Student: The target is a putative Fe-S cluster transcriptional regulator from Halobacteroidaceae, or possibly one domain of it: MFLKKIEVETIRRCGADKTKIRFRTRPSTDISELLPYLNATYPDSIYYAKKPSLELKKDDAVILLESEAIVLNELSNTTQGIKLIDWVKEEINRVYKNKDQIEPDYTSKENLSVPELYKNLPQLNCSECGEVTCLAFATKFVKGEYELEACSPLFTDDYQGIRERLEDYI

The starting design is an 84-residue minibinder: MSLEEEFLKKVEELKKNNPGLSLEDLEWDIEDLESDALKENGFSIKETKEIMRGLGYGHSPEELEQLYSDVIEPIIEDLKRKNQ

Backbone model:
Amino acid sequence: MFLKKIEVETIRRCGADKTKIRFRTRPSTDISELLPYLNATYPDSIYYAKKPSLELKKDDAVILLESEAIVLNELSNTTQGIKLIDWVKEEINRVYKNKDQIEPDYTSKENLSVPELYKNLPQLNCSECGEVTCLAFATKFVKGEYELEACSPLFTDDYQGIRERLEDYI
Amino acid sequence: MSLEEEFLKKVEELKKNNPGLSLEDLEWDIEDLESDALKENGFSIKETKEIMRGLGYGHSPEELEQLYSDVIEPIIEDLKRKNQ
């Protein structure tokens, strides 16, 4: 068994939504080599090769996997946290056991910075794309949830120079 | 005092009150200060979550200063204009 234990180190309320809790945990071994294999398994995951880290969503919770830490966010209660810890441990060990049968996916998001993208948007916060702020739009654009054309002001004459610079950046 | 200046002052107070701890040890306390500042300046819980995830985690104080001046302050100023 590759990963023998995940130890809970800290439990706190989430900062943004204090009705939710978060777990900081420590895996008994470095899990970083398995992150590309998990990335290949979960198409909605987000891999950051430089850290390295992988973000997963499961049962409305957000799970951040790093080389020596696993953080569970947006938990409704401690029972959900314990259940998800067991699930993560099982998935890591399953992926390790089946490494020869899984093609790792090293596709990473470090090439497109959300803050830098935001600086090159109109910053109108007009909500025409469906997001409340342009920062929220930028975040989801990096994740691939939007096309640039969803920011309609960007495609008007008033913003042609900004659009051209942004198109060169992305 | 700008939002950035207020935030950085609170981070310095946090470090002063915890002299044996690194910024990595205080990461969650710093994130709580960030999310509290956003909510106090009119962002909803949903907006605060999206902003925090878009900025990323584990920033140094210098990176946070740049992000607040380049990103967070402009959003807050724009929201103030829309509410007038």

How does it sit?

Tutor: No binder here has been made or tested, so every structure and binding effect is a prediction. The binder's helix 2 lies across the target's strands, where its W28 rests on T10, R12, R22, F23 and R24, and its E27, D29, E31 and D32 pair with those arginines. Helix 3 meets the target's A16 and D17 loop. From helix 4, L67, V71 and I75 cover the target's P115, Y118 and L135, while D78 and K82 hydrogen-bond to its N125.

Student: What does W28D+D29E+D78V do?

Tutor: Predicted affinity decreases, and the mutant has no reliable pose. The binder gives up its tryptophan, lengthens the acid paired with the target's R12, and loses the side chain that hydrogen-bonds to N125. Any of these could contribute.

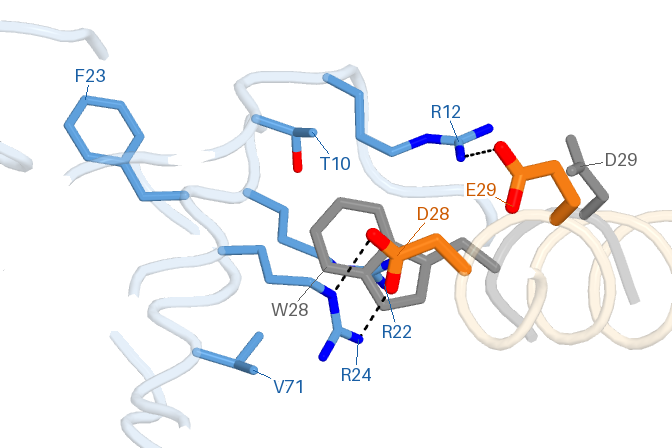
W28D and D29E near the target's R12, R22 and R24, with old side chains gray, new ones orange and target residues blue. Throughout, dashed lines are the polar contacts of just the one model drawn; the text follows the consensus of the predictions, so the two can differ.

Student: And S35V+E50K+I75L?

Tutor: This is a poorer predicted binder, with uncertain placement. In the template, S35 touches the target's A16, E50 grazes K140, and I75 lies against Y118 and L135. A lysine near K140 could be repelled, or leucine could fit differently, but the effects cannot be separated.

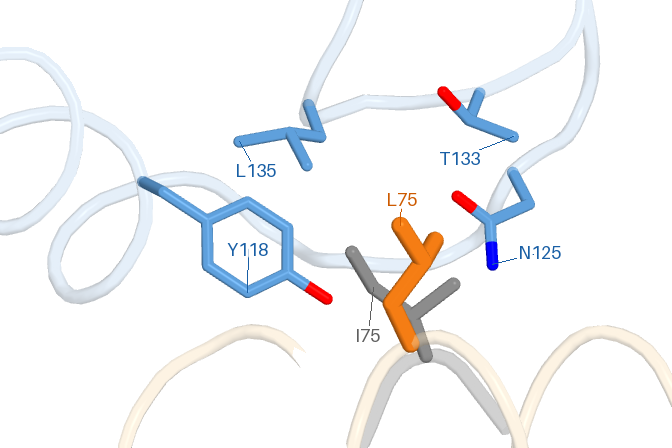
I75L beside the target's Y118 and L135.

Student: What about L23E+Y57H+Q66E?

Tutor: The combination is predicted to be beneficial and becomes the template. None of these positions contacts the target steadily, before or after. Elsewhere, the binder's E24 and D25 engage the target's R24, S35 shifts from A16 to G15, and W28 leaves F23. Added negative charge may suit this basic surface, though no single edit can take the credit.

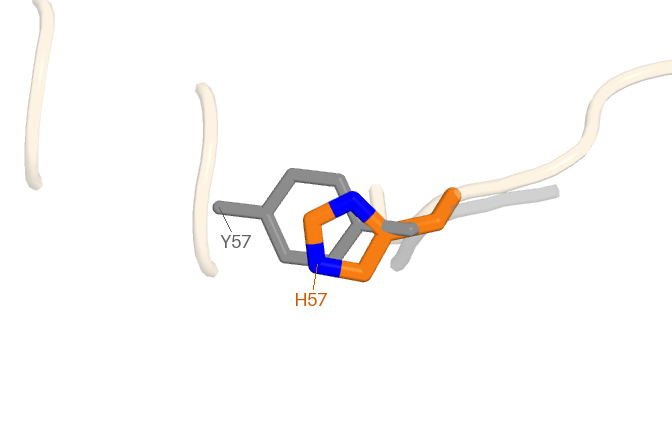
Y57H, with no target residue close enough to draw.

Student: How does D29Q+K49Y fare?

Tutor: It is expected to reduce affinity sharply, and no dependable pose emerges. The binder's D29 normally pairs with the target's R12, and its K49 with E74. Both replacements are uncharged, so neither salt bridge can survive, but their shares of the loss are unknown.

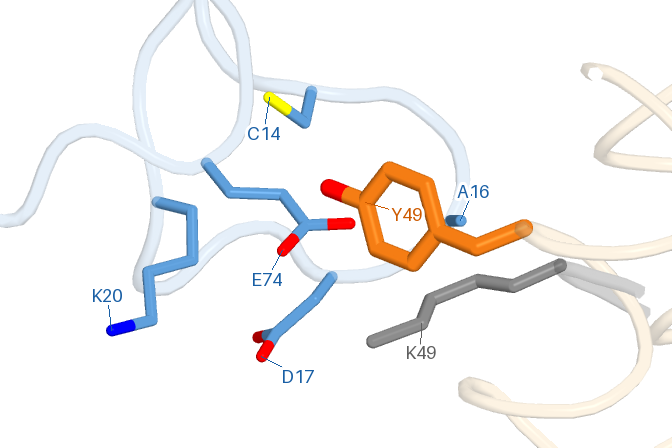
K49Y near the target's A16, D17 and E74.

Student: Next is W28A+D32E+K82L.

Tutor: Predicted affinity decreases greatly, leaving the pose unresolved. Alanine cannot cover the surface W28 does, glutamate lengthens the acid that bridges the target's R12 and R22, and leucine cannot replace K82's hydrogen bonds to the target backbone at L124 and N125.

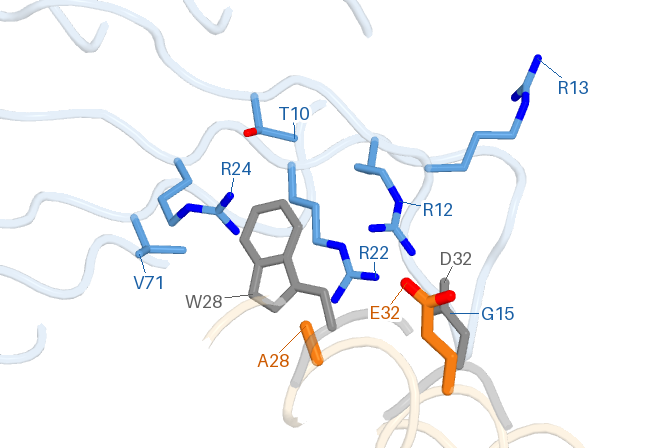
D32E and W28A, laid onto the earlier design's pose, near the target's T10, R12, R22 and R24.

Student: What about D78V alone?

Tutor: It is predicted to be neutral, so the template stays. Valine rests against the target's N125 where aspartate makes a hydrogen bond. That bond seems dispensable, which points toward W28D or D29E as the trouble in the first mutant.

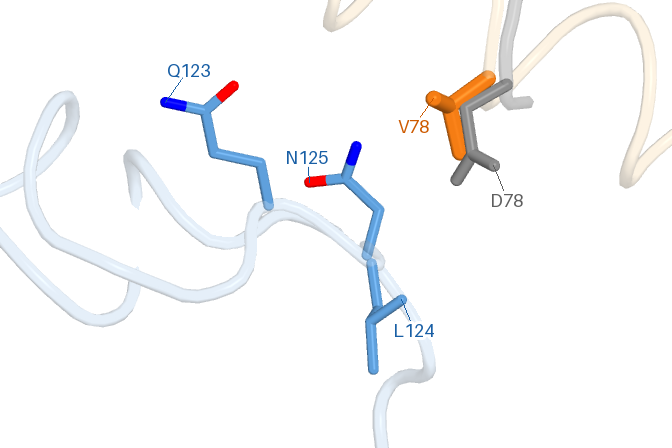
D78V beside the target's Q123, L124 and N125.

Student: And S35T?

Tutor: Predicted affinity is essentially unchanged, and serine stays. Threonine keeps the contact with the target's G15 and also reaches A16. This loop apparently has room for a methyl group but offers little in return.

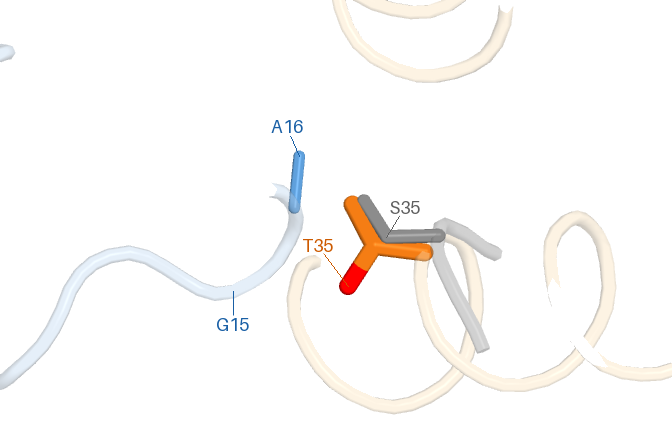
S35T next to the target's G15 and A16.

Student: What happens with K46E?

Tutor: This edit is predicted to boost binding and joins the template. Neither side chain at this helix 3 position touches the target steadily, so contacts do not explain it. A longer-range attraction to basic target residues such as K143 is plausible.

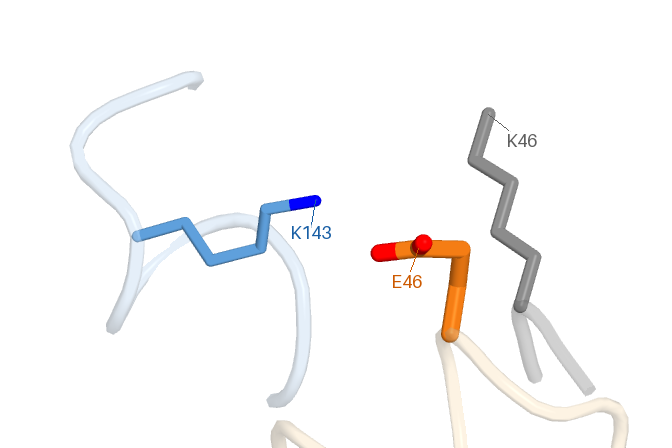
K46E with the target's K143.

Student: How about D29E by itself?

Tutor: The mutant is a poorer predicted binder. Both acids form a salt bridge with the target's R12, so charge is not the whole story. Glutamate's extra methylene may add flexibility or force a less comfortable geometry.

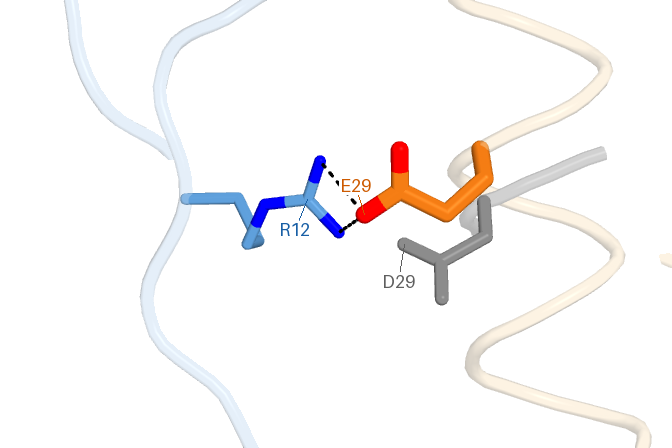
D29E beside the target's R12.

Student: And W28Q?

Tutor: It is predicted to diminish binding. Tryptophan spans the target's T10, R12, R22 and R24, whereas glutamine reaches only R22. A broad aromatic ring can lie against both the aliphatic stems and the charged ends of arginines, which probably explains its value here.

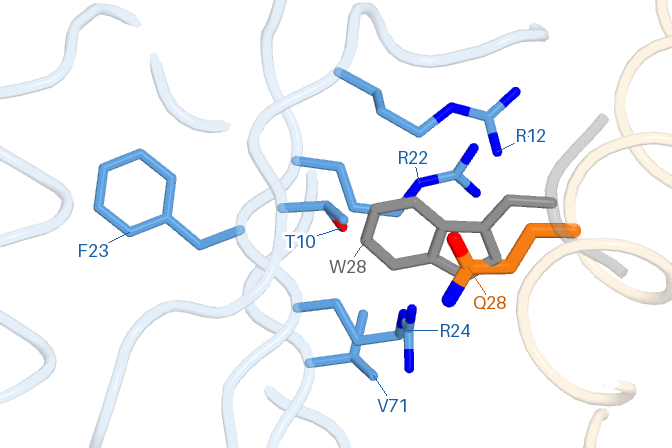
W28Q among the target's T10, R12, R22 and R24.

Student: What does L3K+H59Q do?

Tutor: The pair is predicted to be deleterious. These positions, in the binder's helix 1 and a loop, have no lasting target contact in either form. The binder's E66 even gains a salt bridge with the target's K119, so the contacts leave the loss unexplained.

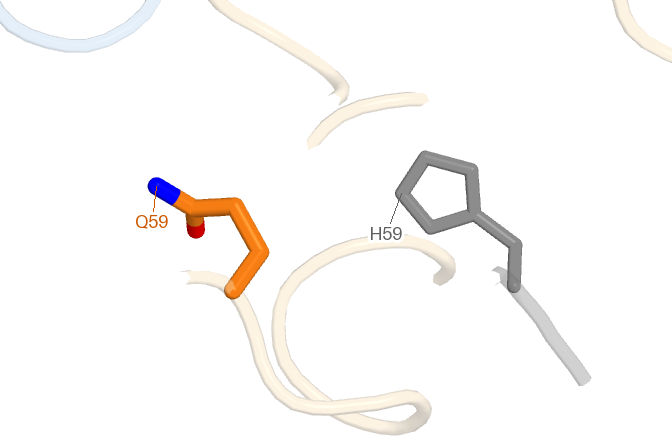
H59Q, with the old binder laid onto the new pose and no target residue near enough to draw.

Student: Then D29E+E46Q+K82E?

Tutor: This is a much poorer predicted binder, without a trustworthy pose. It includes D29E, already unfavorable alone, removes the helpful charge at 46, and reverses the charge of K82, which lies against the target's N125. The penalties may accumulate, but K82E's own part is unknown.

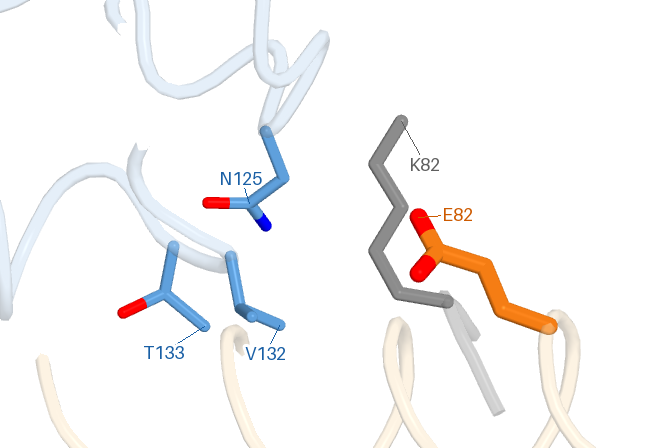
K82E near the target's N125, V132 and T133.

Student: What about F43Y+E50A?

Tutor: Predicted affinity decreases. The binder's Y43 reaches the target's T133, which phenylalanine does not steadily touch, and position 50 trades contact with T139 for A136. Losing an acid near the target's K140 and K143 may matter, though neither edit is isolated.

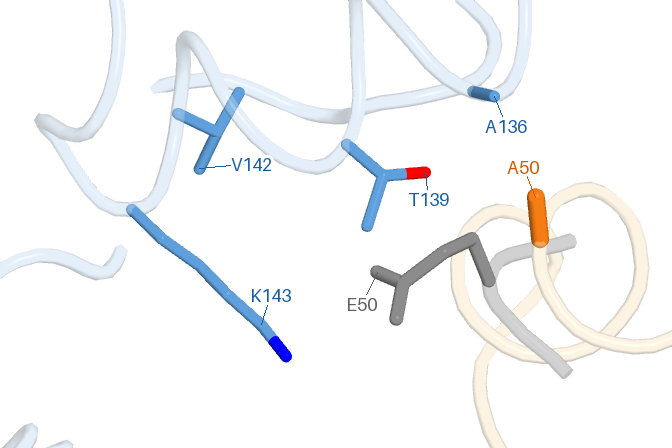
E50A by the target's A136, T139 and K143.

Student: And E24A+E34Q?

Tutor: It is expected to enhance affinity greatly and becomes the template. A24 still rests on the target's R24, and position 34 stays out of contact. Elsewhere, the binder's H57 settles against the target's Y48 and K51, with a backbone hydrogen bond to K51, while E31 loses its bridge to R22. The new loop contacts may account for the gain. Since both edits remove acids, more negative charge is evidently not always favored.

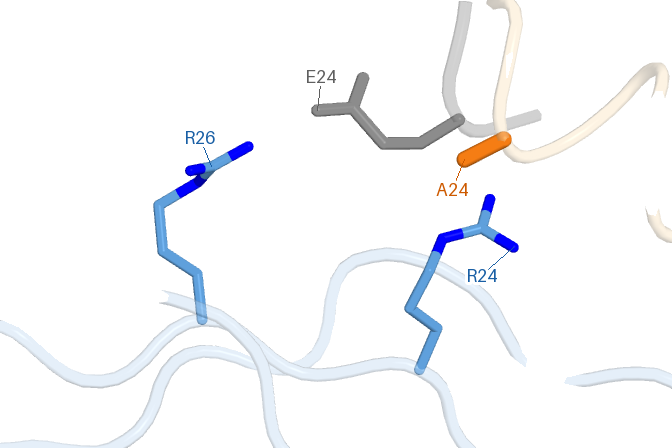
E24A beside the target's R24 and R26.

Student: How does K49L+D78S compare?

Tutor: It is predicted to be neutral and is not carried forward. L49 lies on the target's A16 and D17 and gives up the bridge to E74, which the binder's R53 takes over. S78 hydrogen-bonds to N125 and the L124 backbone. The binder's E31 regains R22 while D36 loses K18, so the exchanges may roughly cancel.

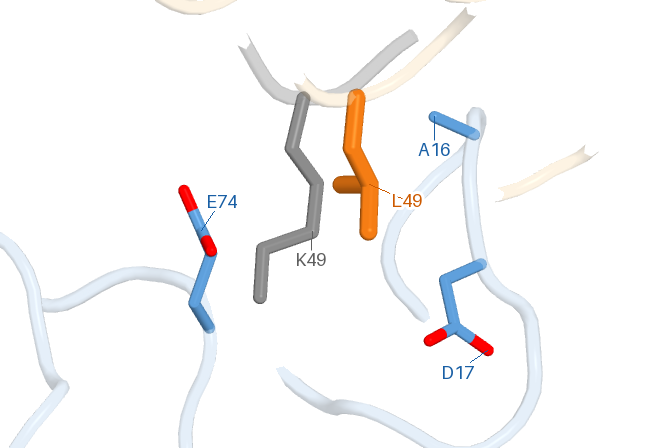
K49L near the target's A16, D17 and E74.

Student: What does D32L do?

Tutor: It is predicted to be strongly deleterious. Aspartate bridges the target's R12 and R22, while leucine merely touches G15. The binder's H57 also loses contacts with Y48, K51 and S53, and new contacts around helix 2 do not compensate. A carboxylate between these arginines probably helps set the whole pose.

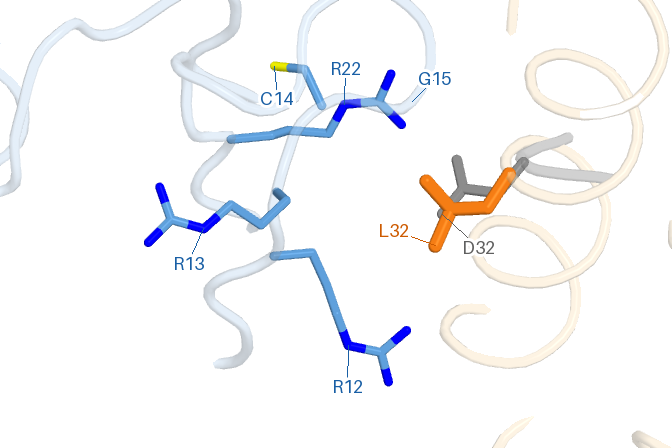
D32L near the target's R12, G15 and R22.

Student: And S35W+E50F+L55M?

Tutor: This is predicted to diminish binding substantially. W35 presses on the target's G15 and A16, and F50 on T139, V142 and K143, where the old residues make only glancing contacts nearby. M55, like leucine, just brushes P115. Although D25 gains a bridge to R12, the binder's L67 comes off P115. The bulky rings may wedge the partners apart, but the cause is not isolated.

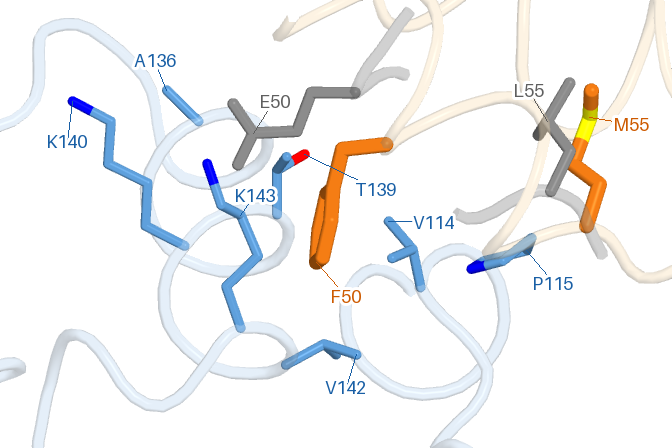
E50F and L55M near the target's P115, T139, V142 and K143.

Student: Which design comes out best?

Tutor: The template carrying L23E+E24A+E34Q+K46E+Y57H+Q66E is a far better predicted binder than the start, with a confidently modelled interface. Its sequence is: MSLEEEFLKKVEELKKNNPGLSEADLEWDIEDLQSDALKENGFSIEETKEIMRGLGHGHSPEELEELYSDVIEPIIEDLKRKNQ

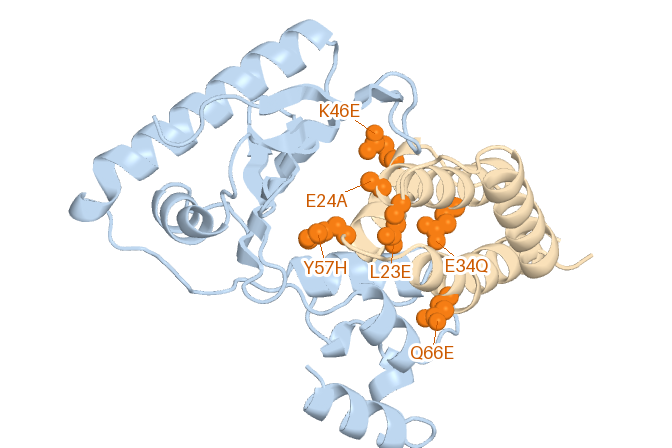
The final complex, with the target pale blue, the binder pale orange and side chains that differ from the start as orange spheres.

Student: So what does this target want from a binder?

Tutor: The predictions favor a broad aromatic at binder position 28, lying on the target's T10, R12, R22 and R24, with aspartates at 29 and 32 to pair with R12 and R22. These have the clearest support from single edits, along with glutamate at 46, just outside the interface.

In the best model, the binder's D25 also pairs with the target's R24, and H57 meets Y48, K51, S53 and L64. The hydrophobic L67, V71 and I75 cover the target's P115, Y118 and L135, with D70 bridging to K119 and K82 reaching N125. None of these is varied alone, so their individual importance is less certain.

Binder position 78 tolerates valine or serine, 49 accepts leucine alongside D78S, and 35 takes serine or threonine. The predictions argue against shrinking W28, lengthening D29, putting a hydrophobic residue at 32, or combining bulky rings at 35 and 50.